Substitutions in a minibinder against a Methanogenium flavodoxin domain-containing protein

The target is a flavodoxin domain-containing protein from Methanogenium.

Target sequence: MTGTRTLIAYATKYGTTKEIAEEIQDILTENGIESDLINVMETGSIDTYDAVIIGSPVYMGKMLIEARDFCQKYMQFLAEKWVAIFVDGVSCCPPGEEAERTLIAAIDEMKDYVKPAVKKVFAGSLDPSVLIEADAQIADMVHPPVGDFRDHEAIRTWAREIASAILENNNSI

Starting binder sequence: GAMESLKEIVKLFKEVQAAKAAGTHDPPEFLRRLNAIFAAHKAAEGDRSLLEKGEFLYEFVKKLIESQ

Structure prediction before any mutation:
Amino acid sequence: MTGTRTLIAYATKYGTTKEIAEEIQDILTENGIESDLINVMETGSIDTYDAVIIGSPVYMGKMLIEARDFCQKYMQFLAEKWVAIFVDGVSCCPPGEEAERTLIAAIDEMKDYVKPAVKKVFAGSLDPSVLIEADAQIADMVHPPVGDFRDHEAIRTWAREIASAILENNNSI
Amino acid sequence: GAMESLKEIVKLFKEVQAAKAAGTHDPPEFLRRLNAIFAAHKAAEGDRSLLEKGEFLYEFVKKLIESQ
């Protein structure tokens, strides 16, 4: 037992972010870190967690509303915890400084609610056949990259870094 | 509601693209129409997500209208 509890709080619309969060959880488990994987709308009180990993896709330059609401709702508790935030999106495809800056800016929009120790941007996926009508209308205008661009080794590598950081934070608490 | 006005913004985007391609672009008139649709969008009943999508589309179409 590590004596600390880790929460992976995710928001997802089409499932990609949930799958990334599941991969992160698998790696944490392999590194001896137990975690709860819970949708941001279903977490309830987070007071018992010492580390919180927040995940959301980025659409139109913003994290999902429920992820933003989670950060605001729990801001005073999050201030007492080790926090990492990751986002995923297809605007990084092809990769470039502007695409990454846009995705990081979505995290930084939360700066009044949470100051994460770690921020990460991942490539995501987009399947136009499953988009709700509003999102399909936007995709018809914007023509975002279509496909599964996830770099699973990047996800695993980051999760190992997170595991190490959580273990180091436990030693400092 | 807000889904209807969102669709109108998308339709206007396509009209602007066609007008630019045809050499008939009329920025003052397209801006007037865009602003009228967006005013209706902001007044419409809709969830936060749908209203935010309209704000994104408004800026996207406005940039297209104003571009050469």

All structures and changes in binding described here are computed predictions, not laboratory measurements.

What is the binding outcome of S49L, in helix 3 of the binder? A large predicted reduction, so the starting sequence remains the working design. S49 only grazes the target's I65, and leucine packs against it. However, the binder's E52 loses its own packing on I65, and the binder's M3 comes away from target residues E133 and A134. The new hydrophobic contact seems to come at the expense of the existing fit.

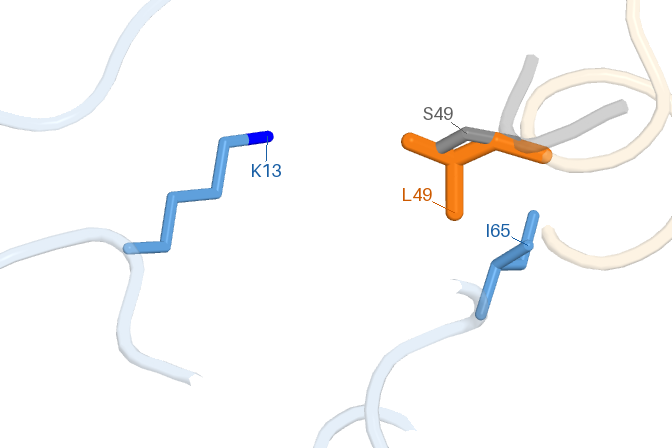
S49L near target residues K13 and I65, with the old side chain in gray, the new one in orange and the target's residues in blue. Each close-up shows one of several predicted models, with close polar atoms joined by dashes; the text follows the consensus of the predictions, so the two can differ.

Is the S49W mutant worth pursuing for binding? No, it is predicted to bind worse. Tryptophan makes no lasting contact with the target. Elsewhere, the binder's L6 gains the target's I138 while the binder's L57 loses the target's M141. Together with the leucine result, this suggests that position 49 is a poor place for a bulky hydrophobic side chain.

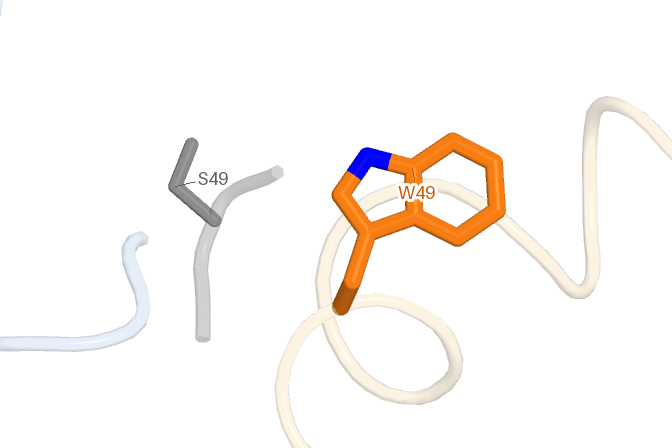
S49W, with the old binder laid onto the new pose and no target residue near enough to draw.

With R48W in helix 3, would the binder hold the target more firmly? No, it is expected to hold far less firmly. R48 packs against the target's I65 and forms a salt bridge with D69, despite lying near the target's positively charged R68. The mutant cannot be placed reliably, so its contacts are unknown. Tryptophan has no charge to offer D69, which may explain the loss.

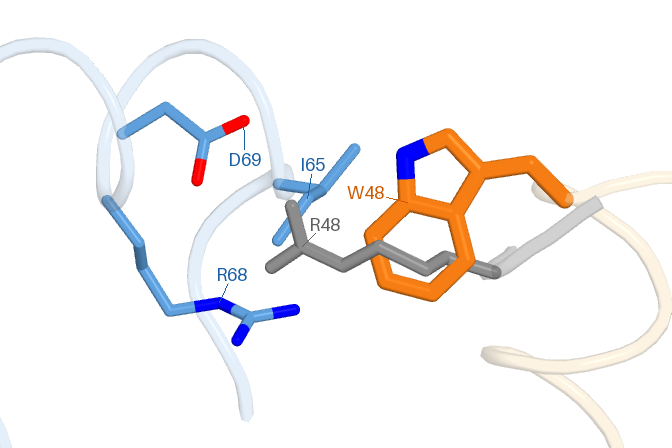
R48W with target residues I65, R68 and D69.

What is the likely effect of K53Q, in helix 3? Likely no real change in predicted binding, and the substitution is not kept. K53 lies against the target's M60, A134 and I138 and forms a salt bridge with D135, but it also sits near the target's positive K13. Glutamine hydrogen bonds to D135 and keeps the packing on M60 and I138, though not on A134. The binder's R48 is also no longer close to the target's R68. Reduced repulsion may roughly offset the lost salt bridge and packing.

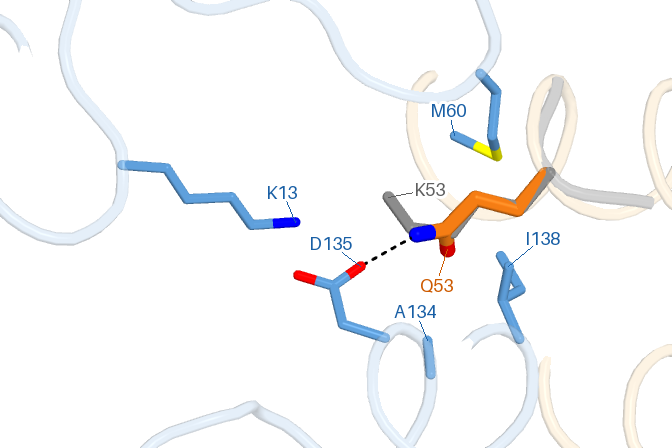
K53Q with target residues K13, M60, A134, D135 and I138.

What does V10N, in helix 1, do to binding? It brings a large predicted reduction. V10 rests against the target's Q137 and M141, and with asparagine there is no trustworthy model of the complex. A polar amide is probably a poor replacement for valine beside a hydrophobic methionine, and asparagine also tends to be unfavorable within a helix.

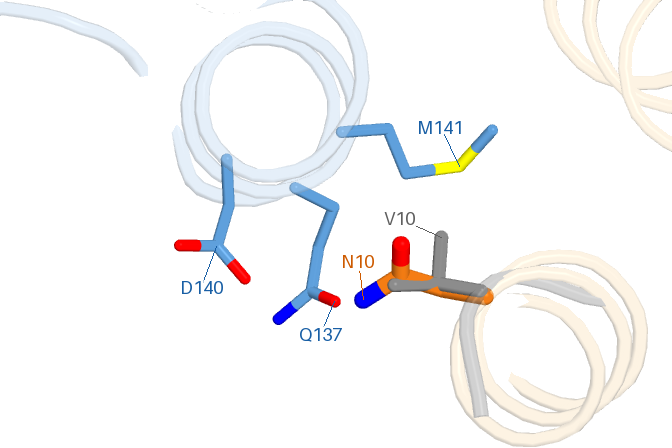
V10N laid onto the earlier design's pose, with target residues Q137, D140 and M141.

Is L6H, also in helix 1, worth pursuing? No, its computed binding is far worse. L6 packs against the target's Q137, whereas the histidine mutant's position on the target is too uncertain to read contacts from. A rigid, more polar ring may be unable to fill the space that leucine occupies.

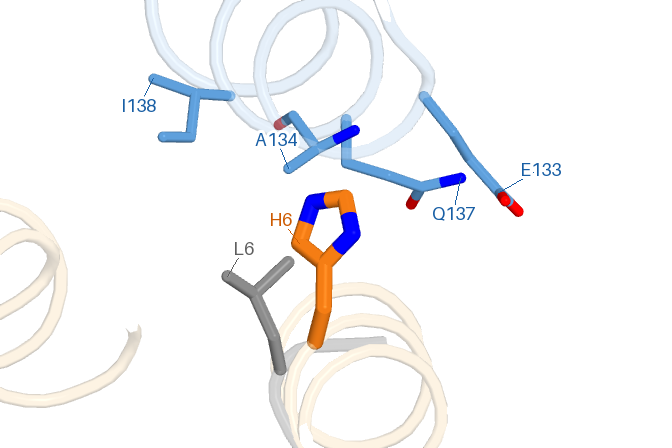
L6H laid onto the earlier design's pose, with target residues E133, A134, Q137 and I138.

Would F13W, in helix 1, give the binder a firmer hold? No, the predicted hold is about as firm as before, and F13 stays. Phenylalanine and tryptophan both lie against the target's M141. The position appears to accept either aromatic ring, with the larger one finding nothing more to touch.

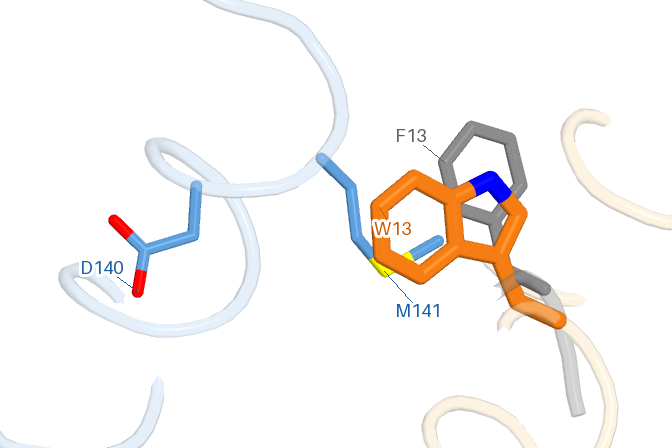
F13W with target residues D140 and M141.

What is the likely effect of K53H, in helix 3? A gain in predicted binding, and this mutant becomes the working design. Histidine keeps lysine's packing against the target's M60, A134 and I138, trades the salt bridge with D135 for a hydrogen bond, and removes the like-charge pairing with the target's K13. Glutamine also removes that pairing without a gain, so charge relief alone is an unlikely explanation. The mostly neutral ring may do better because it also preserves the contact with A134.

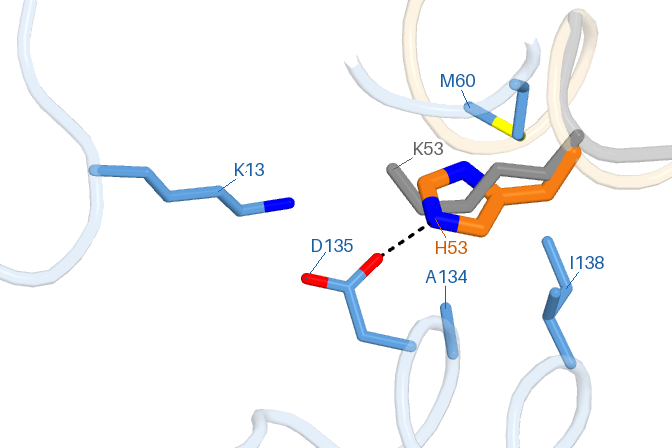
K53H with target residues K13, M60, A134, D135 and I138.

What is the binding outcome of adding K7T, in helix 1, to the design carrying H53? No meaningful shift is predicted, so K7 stays. Lysine packs against the target's E133 and forms a salt bridge with it. Threonine instead hydrogen bonds to the target's Q137, which loses its contact with the binder's L6. The new polar interaction may make up for what is given away.

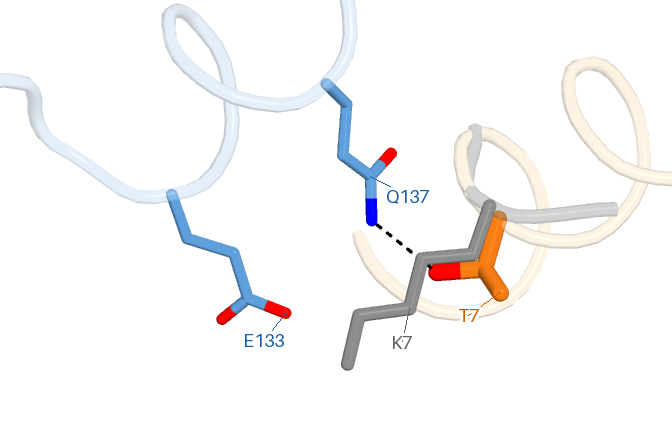
K7T with target residues E133 and Q137.

Is R48Y, in helix 3, worth pursuing for binding? No, it is modelled to bind far worse than the working design. Arginine's contacts with the target's I65 and D69 disappear, and tyrosine finds no stable partner. The binder's E52 also loses the target's I65 and R68, and the binder's K7 stops packing against E133. Although the binder's L6 gains the target's A134 and I138, that apparently does not repay the disruption around position 48.

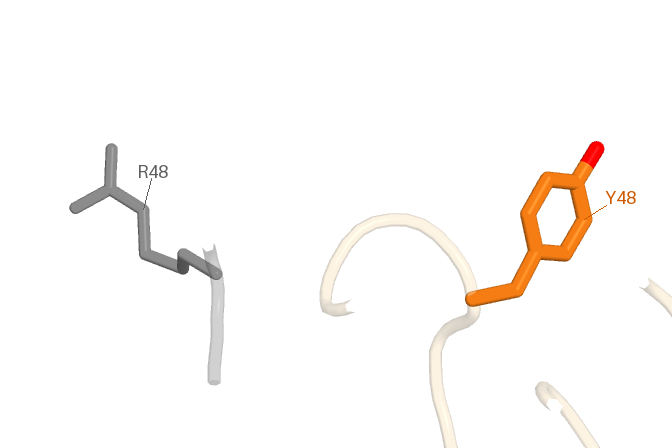
R48Y, with the old binder laid onto the new pose and no target residue close enough to show.

With R48L instead, would the binder hold on more firmly? No, far less firmly, according to the prediction. Leucine makes no consistent target contact, and the binder's L6 again picks up the target's A134 and I138. The binder's K7, E52 and H53 lose their packing against target residues E133, I65 and A134, respectively. Since tryptophan, tyrosine and leucine all fare badly, position 48 probably depends on arginine's reach and its charge pairing with the target's D69.

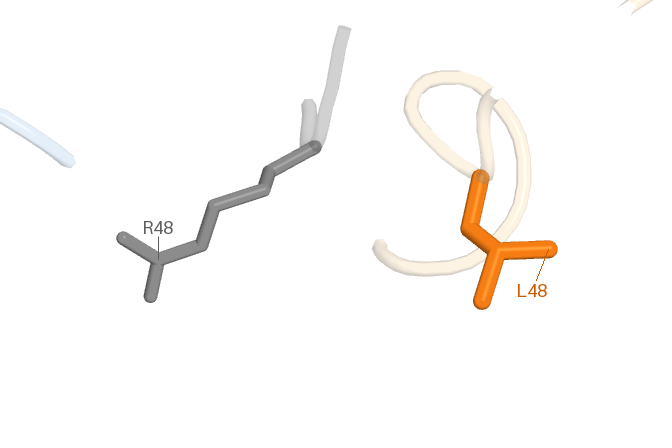
R48L, with the old binder laid onto the new pose and no target residue within drawing range.

What effect is L57A, in helix 3, likely to have? A large gain in predicted binding, so A57 joins H53 in the working design. Leucine packs against the target's I138 and M141. Alanine keeps only M141, while the binder's L6 gains a contact with the target's A134. A plausible reading is that leucine is too large here, and trimming it lets the binder settle better against the target. A side chain can touch more of the target and still be the poorer fit.

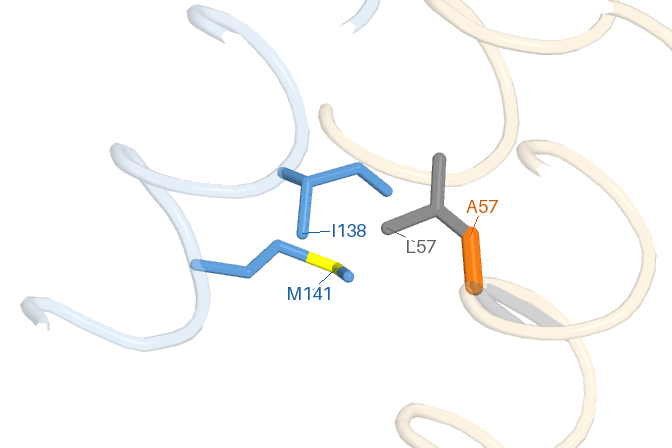
L57A with target residues I138 and M141.

What is the binding outcome of V61A, one turn further along helix 3? No meaningful shift in the prediction, and V61 is retained. Valine and alanine each just brush the target's M141. This position seems too peripheral for a smaller side chain to matter much.

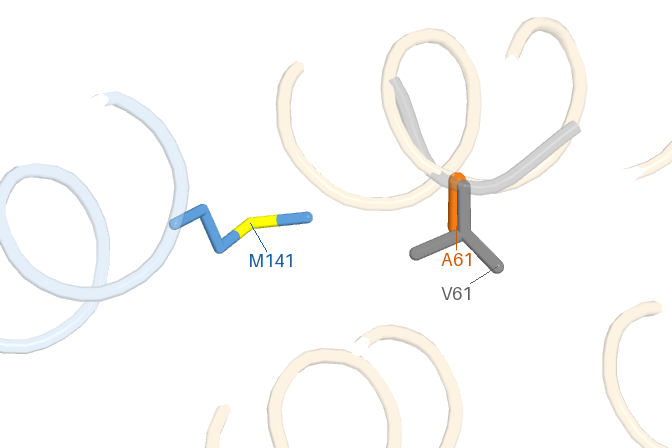
V61A with target residue M141.

Is V10D, in helix 1, worth pursuing? No, it is predicted to bind worse. Aspartate gives up valine's packing against the target's Q137 and M141 and puts a negative charge near the target's D140. The binder's K7 also stops packing against the target's E133. Repulsion may contribute, but neutral asparagine is unfavorable here too, so the shared problem is probably the loss of a hydrophobic side chain.

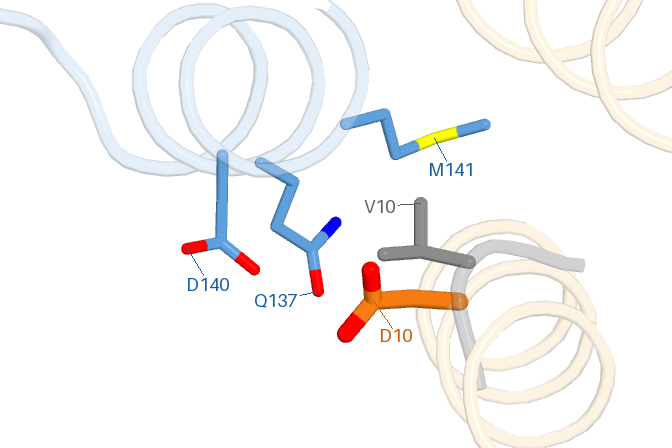
V10D with target residues Q137, D140 and M141.

Would the binder grip the target more firmly with F60Q, in helix 3? No, the modelled grip is about the same, and F60 stays. Phenylalanine lies against the target's M141 and V142, while glutamine reaches only M141. Neither the aromatic ring nor its contact with V142 appears essential at this position.

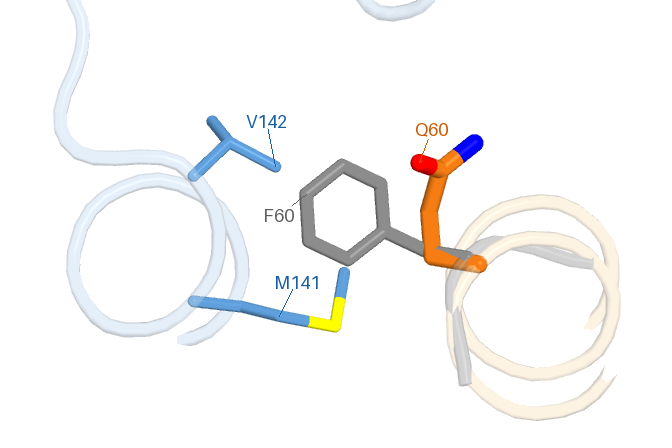
F60Q with target residues M141 and V142.

What is the likely effect of E52G, in helix 3? A loss in predicted binding. E52 packs against the target's I65 and forms a salt bridge with R68, whereas glycine only skims the target's M60. The binder's R48 also loses its packing on I65 and is no longer near R68. Glutamate may help hold this part of the helix against the target, and glycine's flexibility could add to the cost.

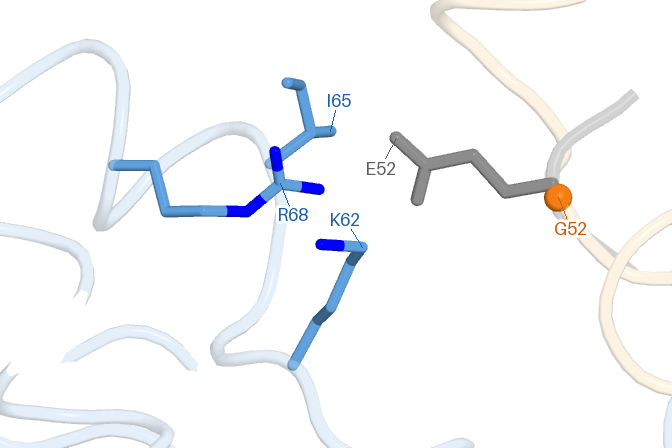
E52G with target residues K62, I65 and R68.

What does A57V, in helix 3, do to binding? It causes a large predicted reduction, so A57 stays. Valine touches the target's M141 as alanine does, but the binder's V10 loses M141 and the binder's K7 no longer packs against E133. The binder's L6 gains the target's I138, and the binder's R48 moves away from the target's R68. With both valine and leucine far behind alanine, extra bulk at position 57 probably disturbs how helix 1 meets the target.

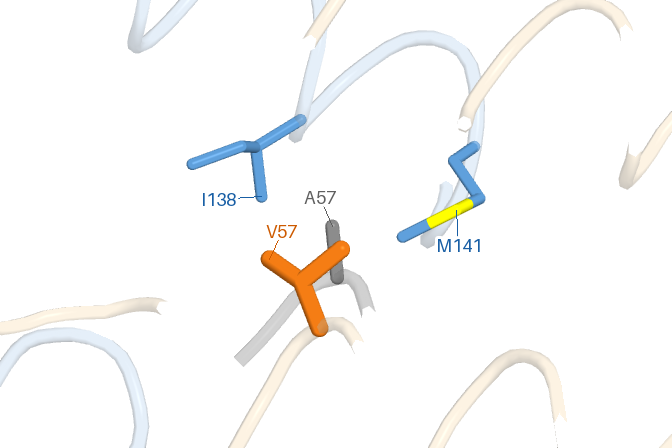
A57V with target residues I138 and M141.

The best design overall carries K53H and L57A. It is predicted to bind far better than the starting binder, and its interface is modelled with confidence.

Final binder sequence: GAMESLKEIVKLFKEVQAAKAAGTHDPPEFLRRLNAIFAAHKAAEGDRSLLEHGEFAYEFVKKLIESQ

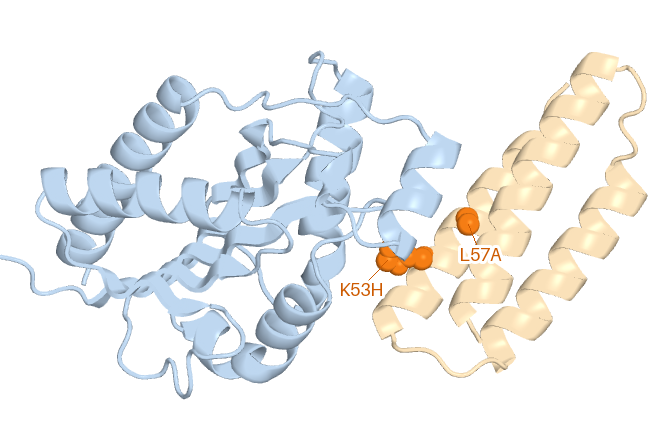
The whole final complex, with the target in pale blue, the binder in pale orange and the side chains changed by K53H and L57A as orange spheres.

The predictions favor a binder that uses helices 1 and 3 to cover the target's hydrophobic M60, A134, I138, M141 and V142 while pairing with the charges around them. On helix 3, they favor a small alanine at 57 and a histidine at 53, which combines packing with a hydrogen bond to the target's D135. Arginine at 48 and glutamate at 52 are preferred opposite the target's D69 and R68, and both also lean on its I65. On helix 1, the aliphatic L6 and V10 are preferred over the polar replacements tried. The binder's M3 and F56 add packing and its K14 pairs with the target's D140, though no mutant tests these positions.

The binder tolerates K7T, F13W, F60Q and V61A individually, with no predicted gain. The predictions argue against bulky hydrophobic side chains at 49, aromatic or aliphatic replacements for R48, glycine at 52, polar or charged residues at 6 and 10, and side chains as large as valine or leucine at 57.